The binder covered a mostly helical face of a DnaJ-like heat shock protein from an unclassified Synechococcus, a surface running from a hydrophobic patch to a polar, largely acidic stretch.

Target sequence: MYAPIDRMIGEVINPFPAQFKALSADPYDDELMEAFCSYLETSSRKMERVKTLFQSLPTPASARGFGLSVYHCLSEVEDALAELERYTMGYVDNYLHDGREMLREAKQRRKRLQDERRRLDIL

Starting 71-residue minibinder: MSEEEIRAEILEEAIERLQEKLERVLEEQARASGEEAREKGREIIRVSRGIRIAVFALELSERAQREAAAQ

Predicted structure:
């Protein structure tokens, strides 16, 4: 049950380091920025679907804490995407910084969730 | 009162307090400038996320109550 959600989170998060590296090397490349904007739009739609799917699934009482942590991770990714979108509208470096920090926090939470799933034997 | 009903009441109160905090931070941001305004913006995001998490927790509590009533 969690594995498909985790895979979809990874599909959104994992491409960002390469994208940030490319943008840092040439922040005025319009093609890179357009691709980045397109990625943000696609990722936002994906995260909305993932959240809806997750909320529709049963969360047994024994996994309530785990389920809340999954929802927290999804929310961090959503907030990161929104902040990065704000960056693309006006090139305000603070939005880029804050969006990247939220992605880092989401990645850390995802790691803890993967470790916790293995301990709880939730497959 | 069951444990789930108590949890739901606690969550409802927490949501109200977080909504009041959100209102306060929004007002503070409107009067702030520079770095202070940016810090308030980050706080708004954190408080908003906390509300969404609490709402989801409340939904889980309500589902548990419905399941118990159906047995």

The binder lay along this face mainly with its second helix. All structures and effects on binding came from computational prediction, and none was measured. Every mutation below was made in the binder, on the best design so far, called the template.

## Variant 1

Changing arginine 7 to glutamine and phenylalanine 56 to asparagine was predicted to bind far worse than the starting design. Arg7 had sat against the target's like-charged Arg64, while Phe56 had nestled among the target's Phe54, Gln55, Leu68 and Tyr71. No reliable pose emerged. Losing the ring was the likelier cause, though the mutations were not separated.

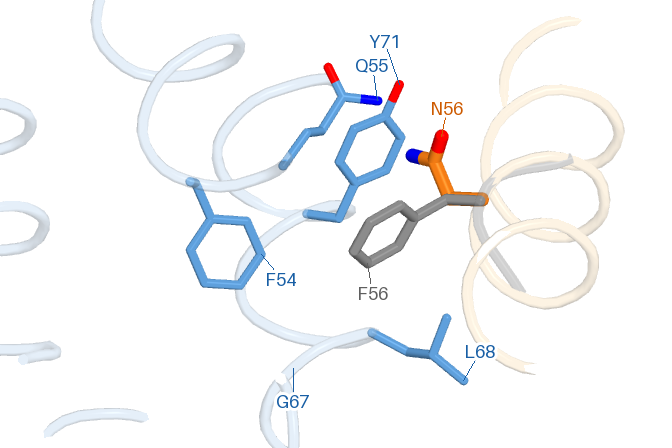
Phenylalanine 56 to asparagine, overlaid on the template's pose near Phe54, Leu68 and Tyr71, with the old side chain gray, the new one orange and target residues blue. Dashes in these pictures mark polar contacts in a single prediction; the description keeps to bonds found in a majority of the models.

## Variant 2

With arginine 52 to methionine and phenylalanine 56 to tyrosine, computed binding fell sharply. The binder could not be placed with confidence. Methionine could not keep Arg52's salt bridge to the target's Asp79, and tyrosine added a hydroxyl at a hydrophobic site, so either might have been responsible.

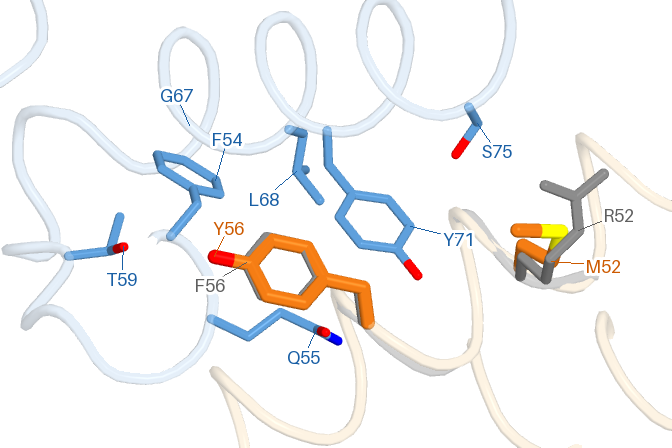
Arginine 52 to methionine and phenylalanine 56 to tyrosine, overlaid on the template's pose near Phe54, Tyr71 and Ser75.

## Variant 3

Alanine 57 to glycine alone had a large negative predicted effect. Ala57 had rested on the target's Leu68, and the variant had no dependable pose. Glycine removed that methyl group and probably loosened the helix too.

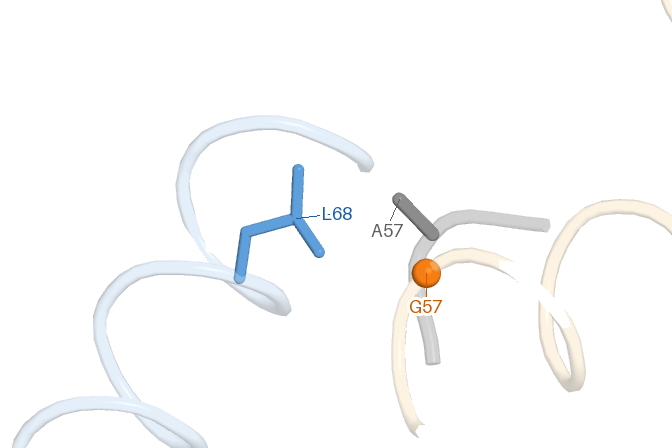
Alanine 57 to glycine, beside the target's Leu68.

## Variant 4

Arginine 42 to lysine plus phenylalanine 56 to leucine was predicted to impair binding severely. Arg42 had formed a salt bridge with the target's Asp98. Lysine kept the charge, which cast more suspicion on the lost ring, but the pose was too uncertain to tell.

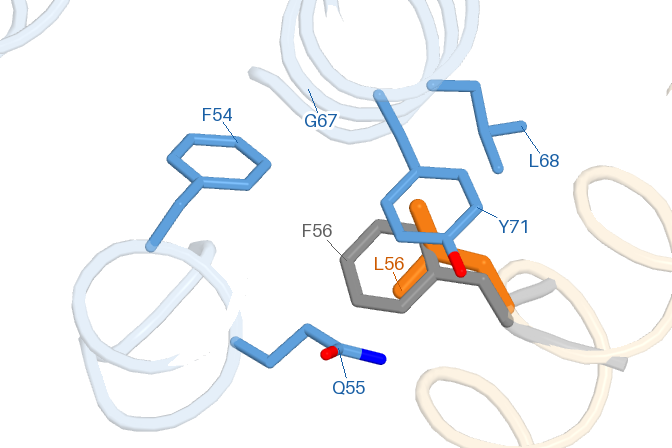
Phenylalanine 56 to leucine, overlaid on the template's pose near Phe54, Leu68 and Tyr71.

## Variant 5

Arginine 7 to glutamine with arginine 38 to histidine was predicted to bind better. Gln7 made no lasting target contact, ending the like-charge encounter with the target's Arg64. His38 kept the packing against the target's Asn94 and added a hydrogen bond to it. Elsewhere, the binder's Leu60 reached the target's Arg64, and its Arg52 neared the target's like-charged Lys51. Either mutation could have helped, and both entered the template.

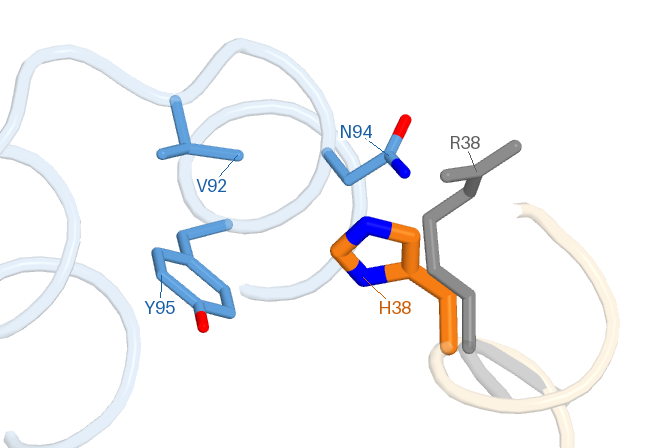
Arginine 38 to histidine, near the target's Asn94 and Tyr95.

## Variant 6

Computed binding dropped steeply with glutamate 4 to serine and phenylalanine 56 to leucine. Ser4 lost Glu4's salt bridge to the target's Arg64. Leu56 still touched the target's Phe54, Leu68 and Tyr71 but not Gln55, and the binder's Arg63 lost its hydrogen bonds to the target backbone at Gln55 and Leu57. Leucine may have been too small to seat this end.

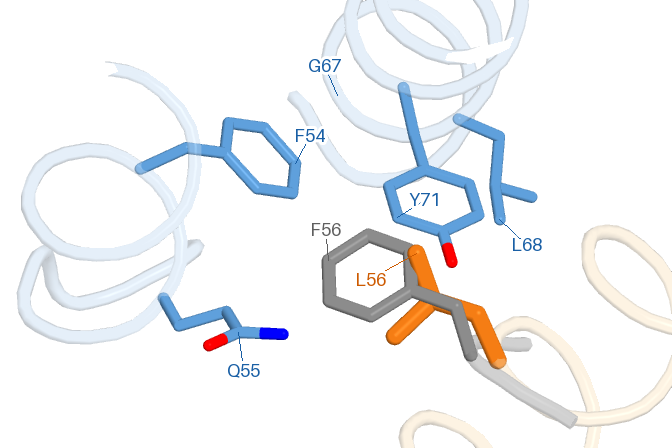
Phenylalanine 56 to leucine, among the target's Phe54, Gln55, Leu68 and Tyr71.

## Variant 7

Glycine 41 to histidine was predicted to improve binding. Where glycine had made no stable contact, His41 packed against the target's Glu83, Arg86 and Tyr95 and hydrogen-bonded to Glu83. A polar ring apparently suited this vacant, charged site, outweighing the loss of the binder's His38 hydrogen bond to the target's Asn94. This became the template.

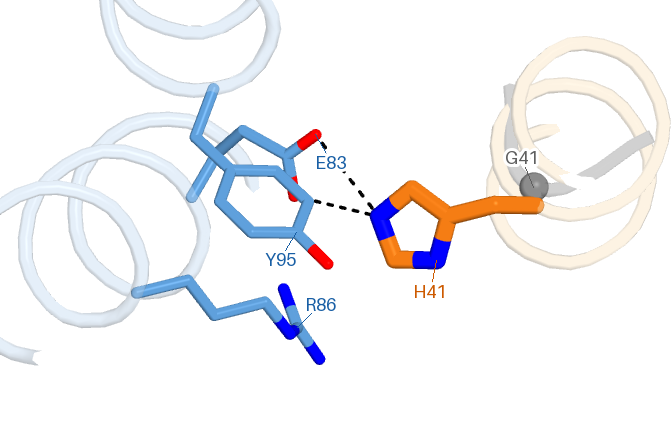
Glycine 41 to histidine, beside the target's Glu83, Arg86 and Tyr95.

## Variant 8

The predicted effect of isoleucine 53 to asparagine was negative. Asn53 stayed against the target's His72 and gained a hydrogen bond to Ser75, which presumably did not repay the loss of isoleucine's hydrophobic surface.

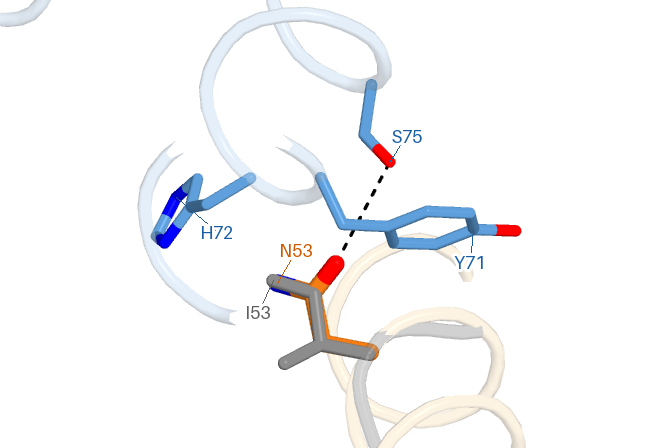
Isoleucine 53 to asparagine, near the target's His72 and Ser75.

## Variant 9

Leucine 26 to glutamate left computed binding about level. Neither side chain at this first-helix position made steady contact with the target, and the template kept leucine.

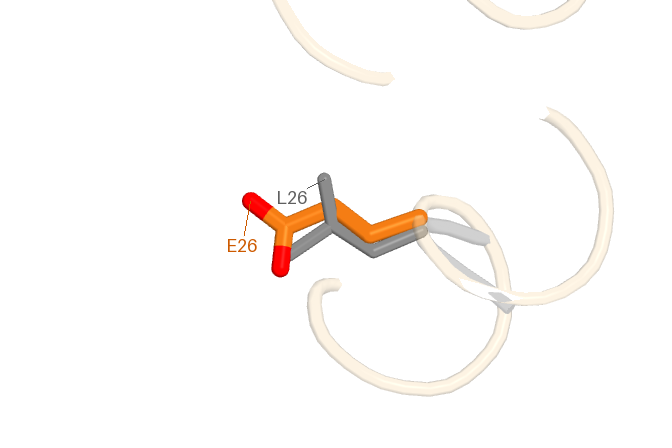
Leucine 26 to glutamate, with no target residue close enough to draw.

## Variant 10

Serine 61 to aspartate made no clear difference to predicted binding. Serine had only grazed the target's Arg64, whereas Asp61 formed a salt bridge with it. However, the binder's Glu4 and Leu60 lost their contacts with that arginine, so the gains and losses seemed to cancel. The mutation was not kept.

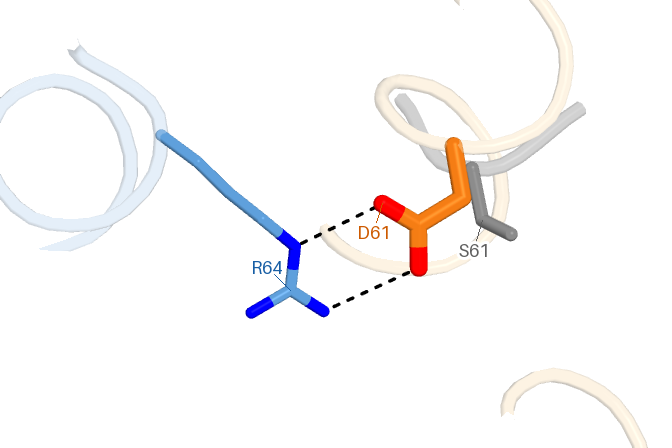
Serine 61 to aspartate, beside the target's Arg64.

## Variant 11

Alanine 57 to threonine scored below the template in the prediction. Thr57 still rested on the target's Leu68, and the binder's Ile53 gained contact with the target's Tyr71. These contacts did not explain the decline, although threonine's branched side chain generally suits helices less well.

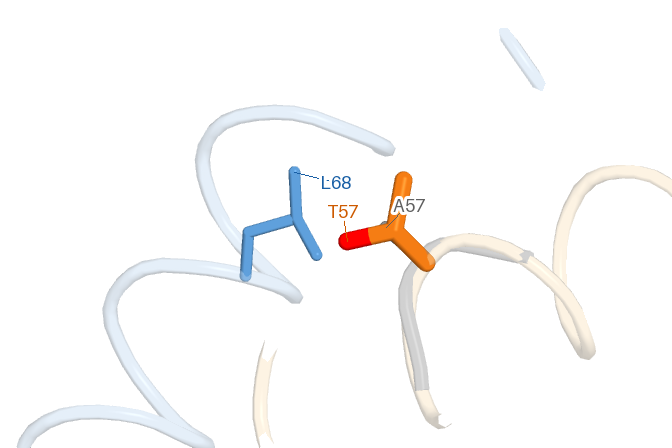
Alanine 57 to threonine, beside the target's Leu68.

## Variant 12

Together, glutamate 4 to arginine and isoleucine 45 to histidine were predicted to bind much worse. Arg4 replaced the salt bridge to the target's Arg64 with a like-charge pairing. His45 kept contact with the target's Met102 but left Asp79, hydrogen-bonding instead to Glu83 and Arg86. Repulsion, altered packing or both could have been responsible.

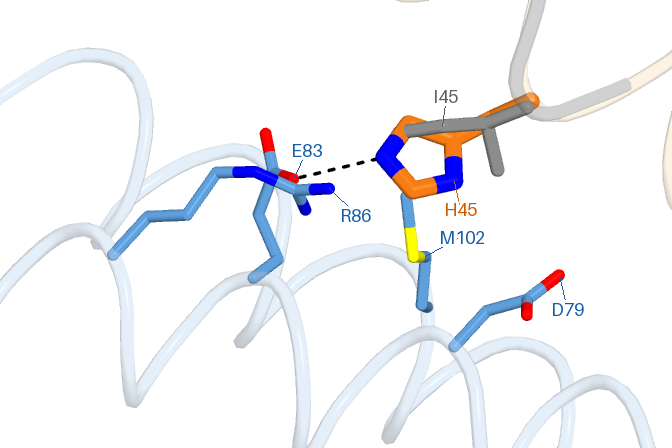
Isoleucine 45 to histidine, among the target's Asp79, Glu83, Arg86 and Met102.

## Variant 13

Phenylalanine 56 to asparagine with arginine 63 to histidine sent computed binding far down. Asn56 touched only the target's Tyr71, His63 lost arginine's hydrogen bonds to the target backbone, and the binder's Leu60 slipped off the target's Thr59. Both shorter side chains probably left this end poorly anchored.

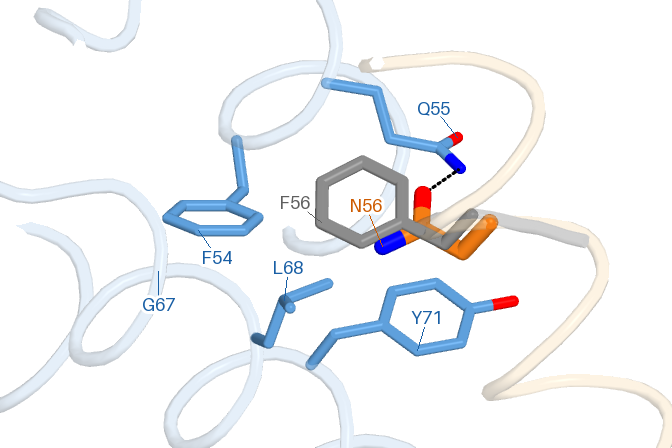
Phenylalanine 56 to asparagine, near the target's Phe54, Leu68 and Tyr71.

## Variant 14

Isoleucine 53 to tyrosine and leucine 60 to valine were jointly predicted to impair binding. Tyr53 reached the target's Leu68 as well as His72, while the shorter Val60 lost Leu68 but kept Thr59 and Arg64. The binder's Arg63 also lost its bond to the target's Gln55 backbone. Shifting bulk along the helix apparently spoiled the fit.

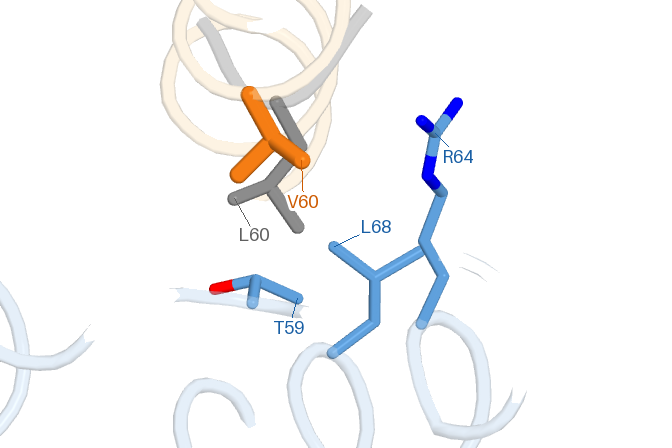
Leucine 60 to valine, near the target's Thr59, Arg64 and Leu68.

## Variant 15

For arginine 49 to leucine, predicted binding was essentially unchanged. Arg49 had lain against the target's Ser75, Glu76 and Asp79, forming a salt bridge with the last. Leu49 packed against the target's His72 and Ser75 instead, perhaps compensating for the lost charge pair. The template kept arginine.

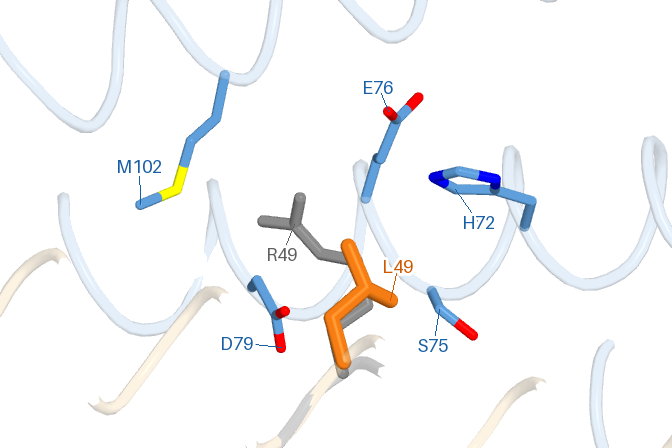
Arginine 49 to leucine, near the target's His72, Ser75, Glu76 and Asp79.

## Variant 16

Computed binding went down with glutamate 4 to leucine and alanine 57 to arginine. Leu4 gave up the salt bridge to the target's Arg64, and Arg57 gained no partner beyond the target's Leu68. The lost bridge or a long, charged side chain on that hydrophobic spot could each have contributed.

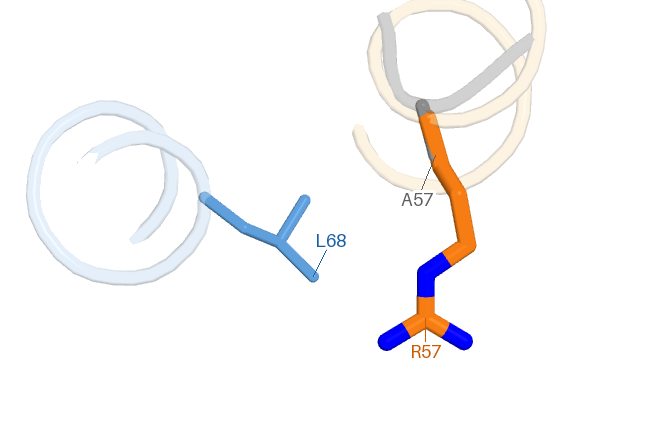
Alanine 57 to arginine, beside the target's Leu68.

## Variant 17

Alanine 57 to tryptophan was predicted to bind worse. Trp57 touched the target's Leu68, but the binder's Leu60 no longer did, suggesting that the large ring crowded its neighbor out.

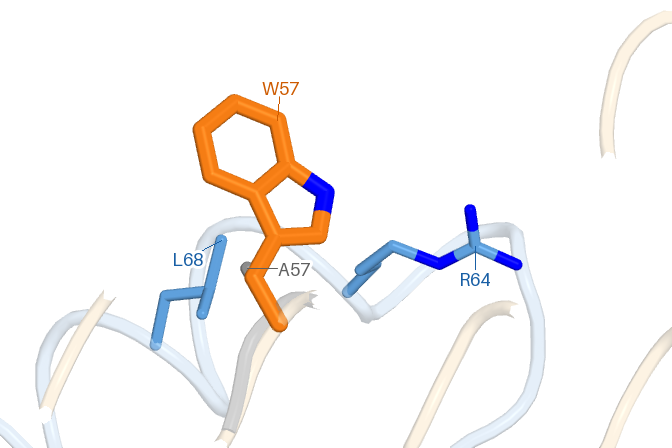
Alanine 57 to tryptophan, near the target's Arg64 and Leu68.

## What the predictions favored

The best design was variant 7, carrying arginine 7 to glutamine, arginine 38 to histidine and glycine 41 to histidine. It was predicted to bind better than the start, with a confidently modelled interface.

Final sequence: MSEEEIQAEILEEAIERLQEKLERVLEEQARASGEEAHEKHREIIRVSRGIRIAVFALELSERAQREAAAQ

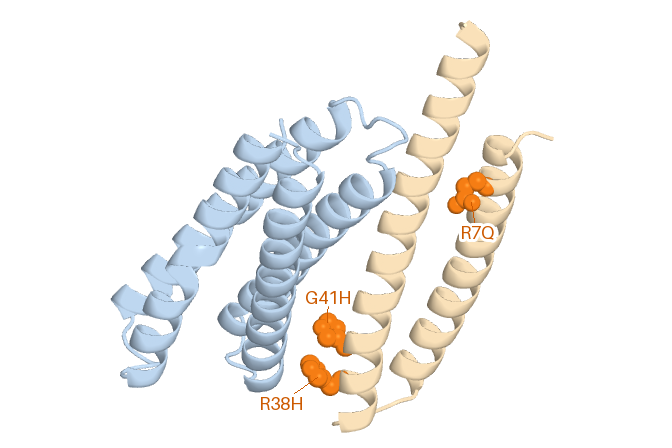
The final complex, with the target pale blue, the binder pale orange and side chains that differ from the start as orange spheres.

Around the target's Phe54, Leu68, Tyr71 and His72, the predictions favored closely fitted hydrophobic side chains on the binder: Ile53, Phe56, Ala57 and Leu60. Every variant that replaced Phe56 fared far worse, though each carried a second mutation. Position 57 appeared to need a small helix former, since glycine and the larger residues tried all lost ground.

On the polar side, they favored the binder's His41 against the target's Glu83, Arg86 and Tyr95. The best design also placed His38 by the target's Asn94, Tyr95 and Asp98, Ile45 on Met102, Arg42 at Asp98, and Arg49 and Arg52 at Asp79, though leucine served about equally at 49. At the other end, the binder's Arg63 held the target backbone and Glu4 paired with the target's Arg64.

The predictions argued against shrinking, enlarging or adding polarity to the hydrophobic cluster and, less firmly, against positive charge near the target's Arg64. New hydrogen bonds and salt bridges did not pay when they came at the cost of established packing.